# Designing a minibinder against a DUF4806 domain-containing protein

A phenylalanine sits in a loop of the target, beside a serine and a short distance along the chain from a lysine and an arginine. Together with neighboring helices that carry leucines and valines, it forms the site for an 86-residue minibinder. The target is a DUF4806 domain-containing protein from the melanogaster group of fruit flies, and the sequence shown may be just one domain of it.

Target sequence: MEKRSERIRQRLRAAQLEENTKQAASNMALVNKVLLGGKAKNVPEDEAFPVSSDKDLVALELKISESEESKKRYIKAVTKLLKRNNLSKTIKSVMAEQLLCAYNISGRNGRKALKSFPQFFSVLIDCIGSLVGQQAAERALSHALGCVKNNANKKKKKTM

Starting binder: SEEKKAEEIARSAAQYVINNPDASRKKREIAQDLLRKVEEAVKEGGPDLLERLKDLIYEFLFAVMQEGAREAEEAEESGEESEEDN

The structures and binding effects described here all come from computation, and none is an experimental measurement.

The binder's helix 1 lies against the target's Gln23, Leu30, Val31 and Val34. Its helix 3 runs from the target's Leu35, past Val58 and Phe117, to Arg108, and is followed by an acidic tail. Each candidate adds one or two binder mutations to the best design so far, and these are carried forward only if predicted binding improves.

## The middle of helix 3

The M65T candidate is compared with the starting design, and its predicted binding is far worse. The binder's Met65 packs against the target's Ser116 and Phe117, whereas the variant has no reliable docked structure. Threonine is short and branches close to the backbone, so it probably cannot reach the surface that a long, flexible side chain covers.

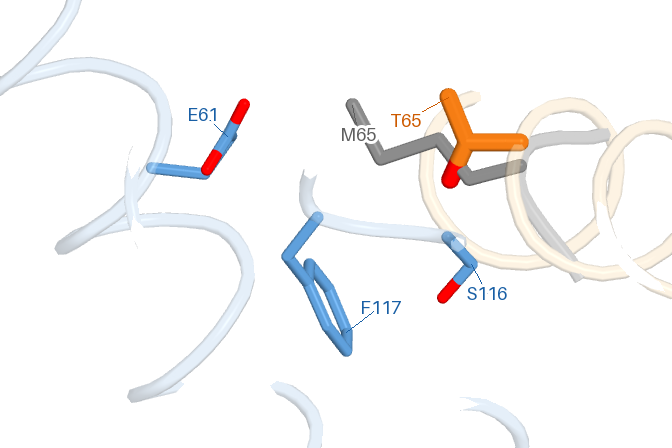
M65T, laid onto the earlier design's pose, near the target's Glu61, Ser116 and Phe117, with the old side chain gray, the new one orange and target residues blue. Dashes in these pictures mark polar contacts in a single prediction; the discussion ignores those that don't recur across predictions.

With D55Q and M65N in place, binding is expected to be far weaker, and the model cannot place the binder with confidence. Glutamine removes the charge with which the binder's Asp55 forms a salt bridge to the target's Lys55. Asparagine, like threonine, shortens the side chain at binder position 65. Either loss could matter, and the pair does not separate them.

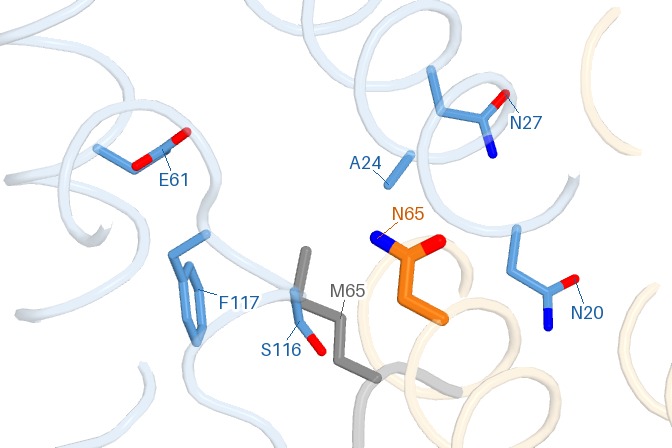
M65N with nearby target residues, including Glu61, Ser116 and Phe117.

Our model suggests that Y58Q with E83Q severely hinders recognition of the target. No dependable pose emerges. The binder's Tyr58 lies against the target's Leu35, Lys55, Val58 and Ala59, while Glu83 in the tail only grazes the target's Asn109. Losing the broad aromatic ring is the likelier cause, although neither mutation is tested alone.

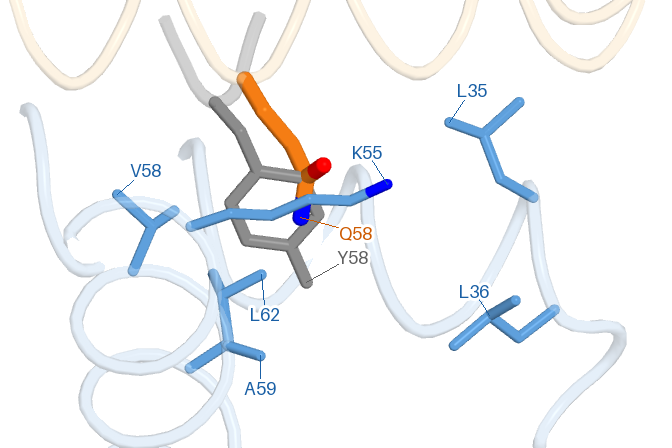
Y58Q among target residues including Leu35, Lys55, Val58 and Ala59.

## The tail and the near end of helix 3

The predicted effect of E83D with D85N is neutral, so neither is kept. The binder's Asp83 gains a salt bridge to the target's Arg108. Position 85, now uncharged, gives up a salt bridge to the target's Arg111 and a backbone hydrogen bond to Lys149, and merely brushes Asn109. Elsewhere, the binder's Leu61 picks up contact with the target's Val31. The gains and losses may simply cancel.

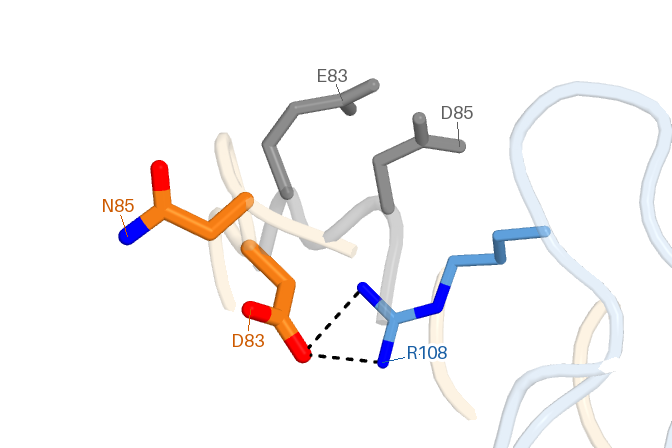
E83D and D85N with the target's Arg108, the old binder laid onto the new pose.

Set against the starting design, the E84D candidate is predicted to bind better, and it becomes the best design so far. The binder's Glu84 makes only glancing contact with the target's Asn104, Arg108, Asn109 and Ser142, and the shorter aspartate grazes just the last two. Farther away, the binder's Tyr58 gains a hydrogen bond to the backbone of the target's Leu35. That could reflect slightly different seating, but the local contacts do not explain the gain.

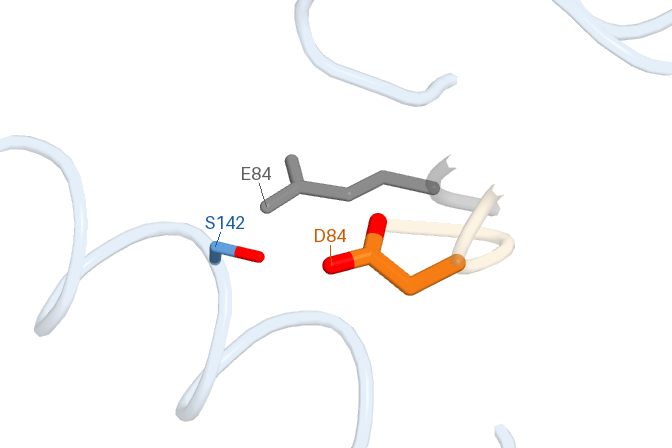
E84D beside the target's Ser142.

With E51P in place, modelled binding stays about the same, and the mutation is dropped. Neither residue at binder position 51 holds a lasting contact with the target. Proline usually disrupts a helix, but it may be tolerated here because the position lies early in helix 3, where its missing backbone hydrogen matters less.

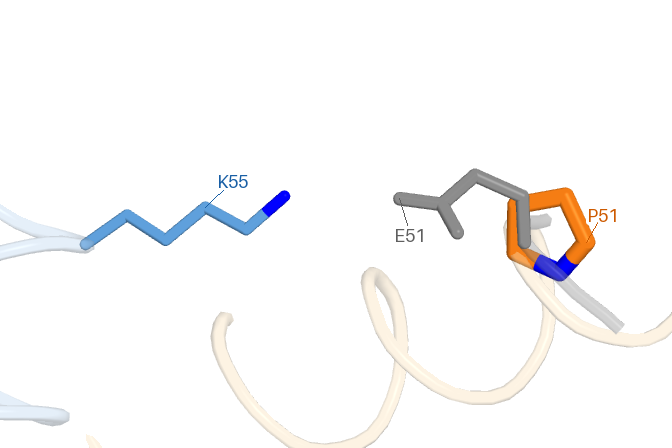
E51P with the target's Lys55.

## The target-facing side of helix 3

The model suggests that L61W with F62W greatly impairs recognition, leaving no trustworthy pose. The binder's Leu61 rests on the target's Val58, and Phe62 fits among the target's Asp54, Val58, Lys112 and Phe117. Tryptophan keeps both positions hydrophobic but adds considerable bulk. Crowding is a plausible explanation, though it could arise at either position or both.

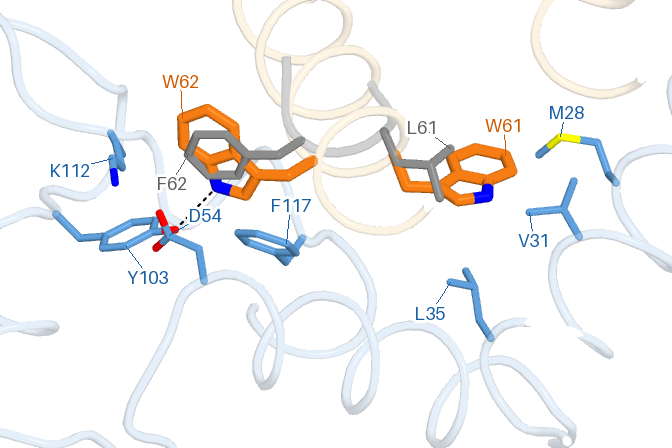
L61W and F62W among target residues including Val31, Leu35, Asp54, Lys112 and Phe117.

The computed effect of I57Q is strongly detrimental. The binder's Ile57 presses against the target's Leu35, and with glutamine there the complex is no longer confidently modelled. A leucine side chain offers an amide no hydrogen-bonding partner, so this position probably needs a nonpolar surface.

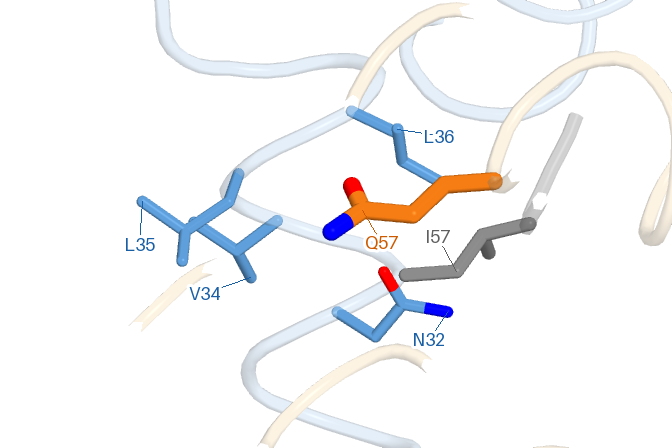
I57Q near the target's Asn32, Val34, Leu35 and Leu36.

Compared with the best design so far, the L61R candidate has far poorer predicted binding and no credible docked arrangement. Arginine replaces the binder's compact contact with the target's Val58 by a long, charged side chain in largely hydrophobic surroundings. Burying that charge is likely to be costly, and the extra size may add to the problem.

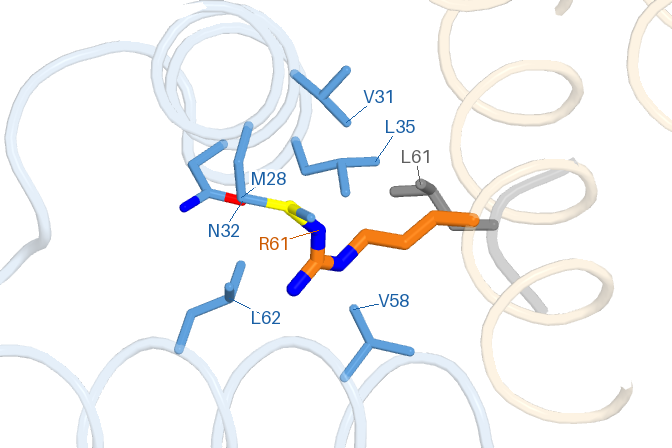
L61R among target residues including Met28, Val31, Leu35, Val58 and Leu62.

With Q66E in place, predicted binding is far weaker, and the binder's position becomes uncertain. Its Gln66 lies along the target's Lys112 and hydrogen-bonds to both Ser116 and the backbone of Ala113. Glutamate has almost the same shape, but it is charged and cannot donate a hydrogen bond. The amide's donor ability may therefore be worth more than a negative charge near the lysine.

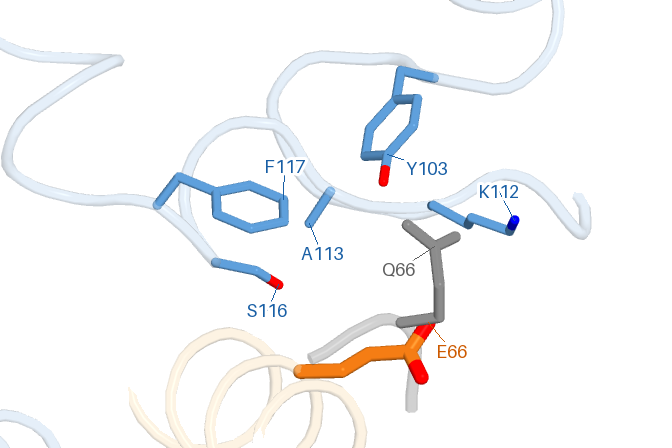
Q66E near the target's Tyr103, Lys112, Ala113, Ser116 and Phe117.

Our model suggests that Q66A also sharply hinders recognition, again without a reliable pose. Alanine suits a helix and introduces no charge, but it cannot make either of glutamine's hydrogen bonds and has little reach toward the target's Lys112. Unwanted charge is thus unlikely to be the whole explanation at binder position 66, where the amide itself seems to contribute.

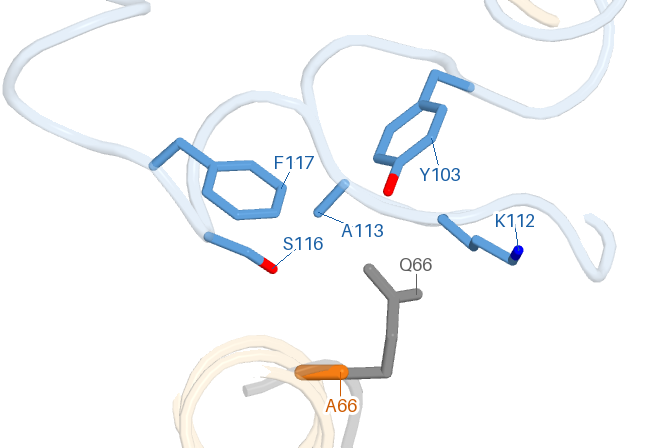
Q66A with the target's Tyr103, Lys112, Ala113, Ser116 and Phe117.

The predicted effect of M65R with E73D is favorable, and both join E84D in the best design so far. The binder's Arg65 preserves methionine's packing on the target's Ser116 and Phe117, while adding a salt bridge to the target's Glu61 and a hydrogen bond to the Ser116 backbone. At binder position 73, aspartate loses contact with the target's Ser106, including a hydrogen bond, but keeps the packing and salt bridge that glutamate has by now with Arg108. The binder's Gln66 also gains packing on the target's Ala113.

Arginine appears to offer the reach that threonine and asparagine lack, with a charged tip that finds a partner. This is an attractive explanation, but the gain can be assigned only to the pair.

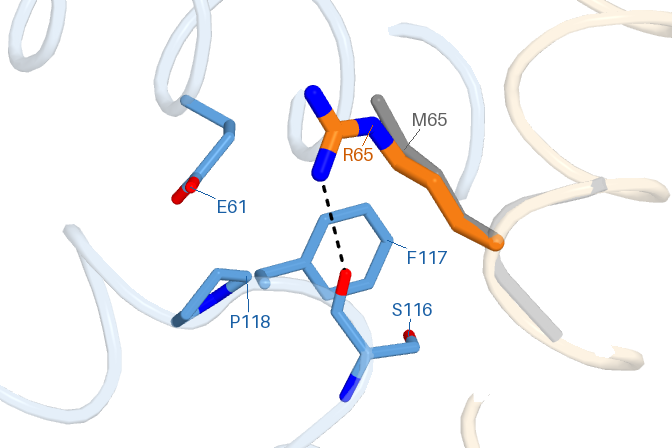
M65R with the target's Glu61, Ser116, Phe117 and Pro118.

When the candidate carrying Y58N and A69K is compared with this new design, its predicted binding is far worse and its pose unresolved. Asparagine removes the binder's ring from the patch formed by the target's Leu35, Lys55, Val58 and Ala59. Lysine puts a long, charged chain where the binder's small Ala69 meets the target's Ser116. The result echoes the candidate containing Y58Q, but crowding at position 69 could also contribute.

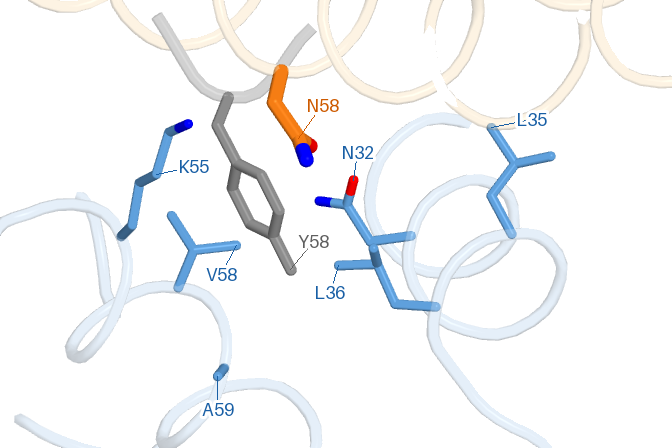
Y58N among target residues including Leu35, Lys55, Val58 and Ala59.

## Helix 1 and the contacts of helix 3 and the tail

With E81S in place, binding is expected to be about the same, so Glu81 stays. This binder residue has no persistent target contact, and serine only skims the target's Arg108. Farther along the tail, Asn86 gains a backbone hydrogen bond to the target's Lys149, while Asp85 loses its salt bridge to Arg111. The tail seems able to exchange partners at little cost.

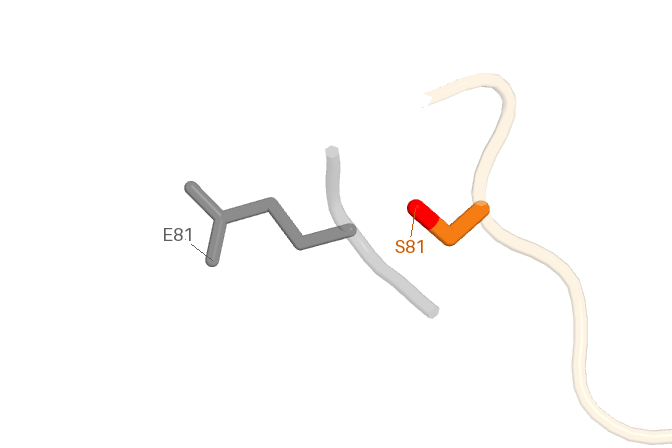
E81S, with the old binder laid onto the new pose and no target residue close enough to draw.

The model suggests that Q66Y greatly hinders recognition, and it finds no convincing pose. Tyrosine can form hydrogen bonds, but its hydroxyl sits at the end of a large, rigid ring. It probably cannot reproduce the binder's glutamine contacts with the target's Lys112, Ala113 and Ser116. Acidic, small and aromatic replacements all fare poorly here, which points to a need for both the size and the chemistry of the amide.

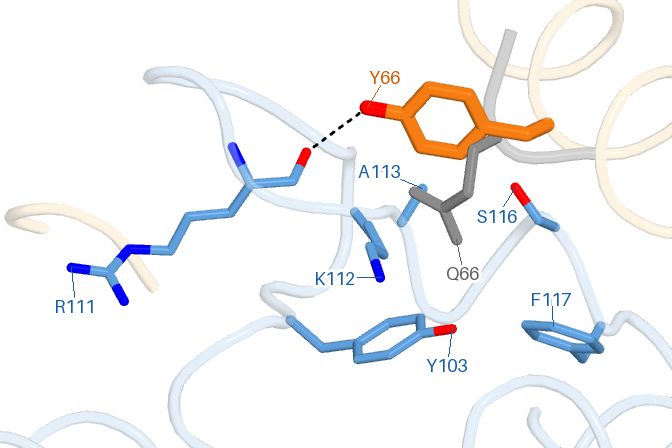
Q66Y among target residues including Tyr103, Lys112, Ala113, Ser116 and Phe117.

The effect of I9V on modelled binding is favorable, and it is added to the best design so far. In the binder's helix 1, valine packs against the same target residues as isoleucine: Leu30, Val31 and Val34. Removing one carbon may allow a closer fit, but the unchanged contacts do not reveal the reason.

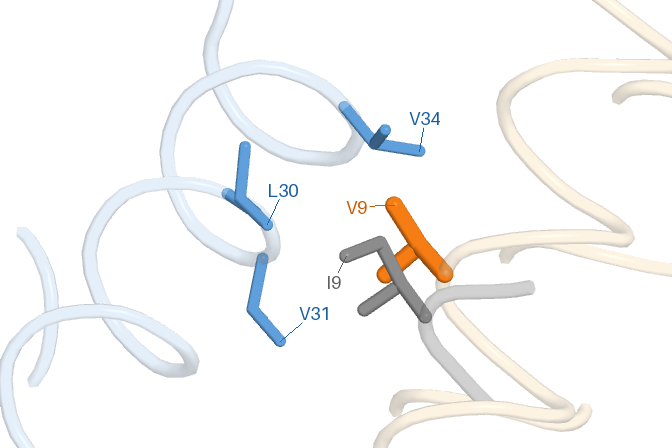
I9V against the target's Leu30, Val31 and Val34.

Against the design containing Val9, the D55H candidate is predicted to bind worse and is set aside. Histidine, usually uncharged, loses the salt bridge to the target's Lys55 and makes no stable contact in its place. The binder's Arg65 also loses its hydrogen bond to the target's Ser116 backbone, although Asp85 gains packing on the target's Asn104. The lost charge pair is the simplest explanation, and it fits the earlier candidate containing D55Q.

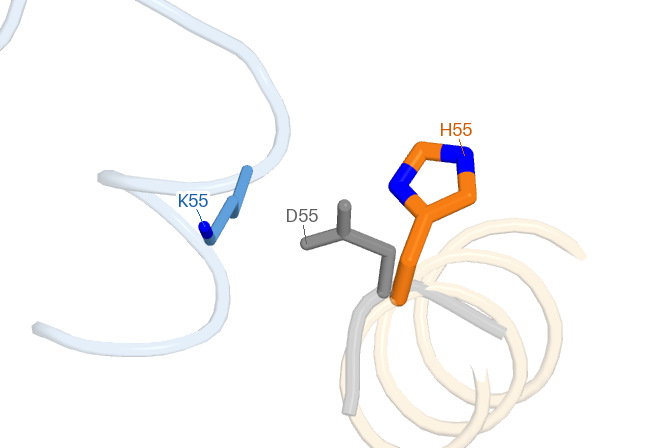
D55H beside the target's Lys55.

With A6T in place, predicted binding is essentially unchanged, and the mutation is not retained. The binder's Ala6 scarcely reaches the target's Val34, whereas threonine packs against it. The added contact may be too small to matter, or may be offset by threonine's weaker preference for helices.

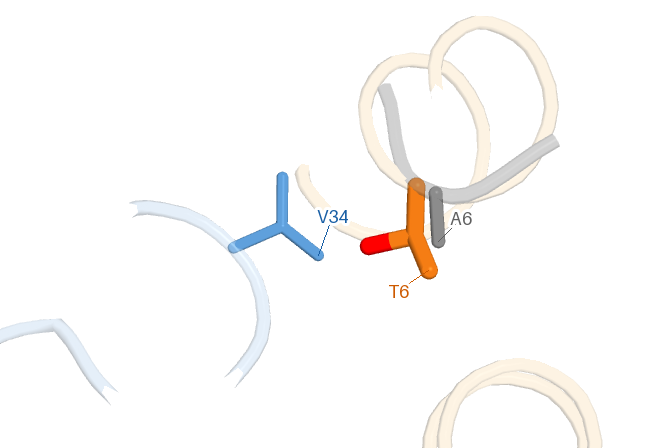
A6T beside the target's Val34.

## What the target asks of a binder

The best design overall carries I9V, M65R, E73D and E84D. It has a confidently modelled interface and is predicted to bind far better than the starting design.

Final binder: SEEKKAEEVARSAAQYVINNPDASRKKREIAQDLLRKVEEAVKEGGPDLLERLKDLIYEFLFAVRQEGAREADEAEESGEESEDDN

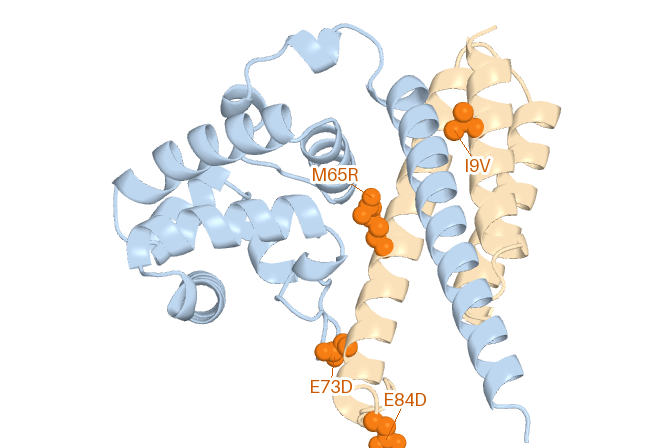
The final complex, with the target pale blue, the binder pale orange and the side chains that differ from the start as orange spheres.

The predictions favor a closely fitted hydrophobic core. The binder's Ile57, Tyr58, Leu61 and Phe62 cover the target's Leu35, Val58 and Phe117, and valine is preferred to isoleucine at binder position 9, against the target's Leu30, Val31 and Val34. Polar or charged replacements at 57 and 61 are disfavored. So, on the evidence of paired mutations only, are losing the ring at 58 and enlarging 61 and 62 together.

Around this core, the predictions favor polar groups with specific partners. Binder position 66 calls for glutamine to hydrogen-bond with the target's Ala113 and Ser116, and position 55 for an acid facing the target's Lys55. Position 65 appears to need a long side chain, with arginine also reaching the target's Glu61, while aspartate at 73 pairs with the target's Arg108. Aspartate is favored at 84 for reasons that remain unclear, though the tail otherwise looks tolerant and holds no firm contacts in the final model. The main things to avoid are stranding a charge in the hydrophobic core, shortening position 65 and replacing the amide at 66.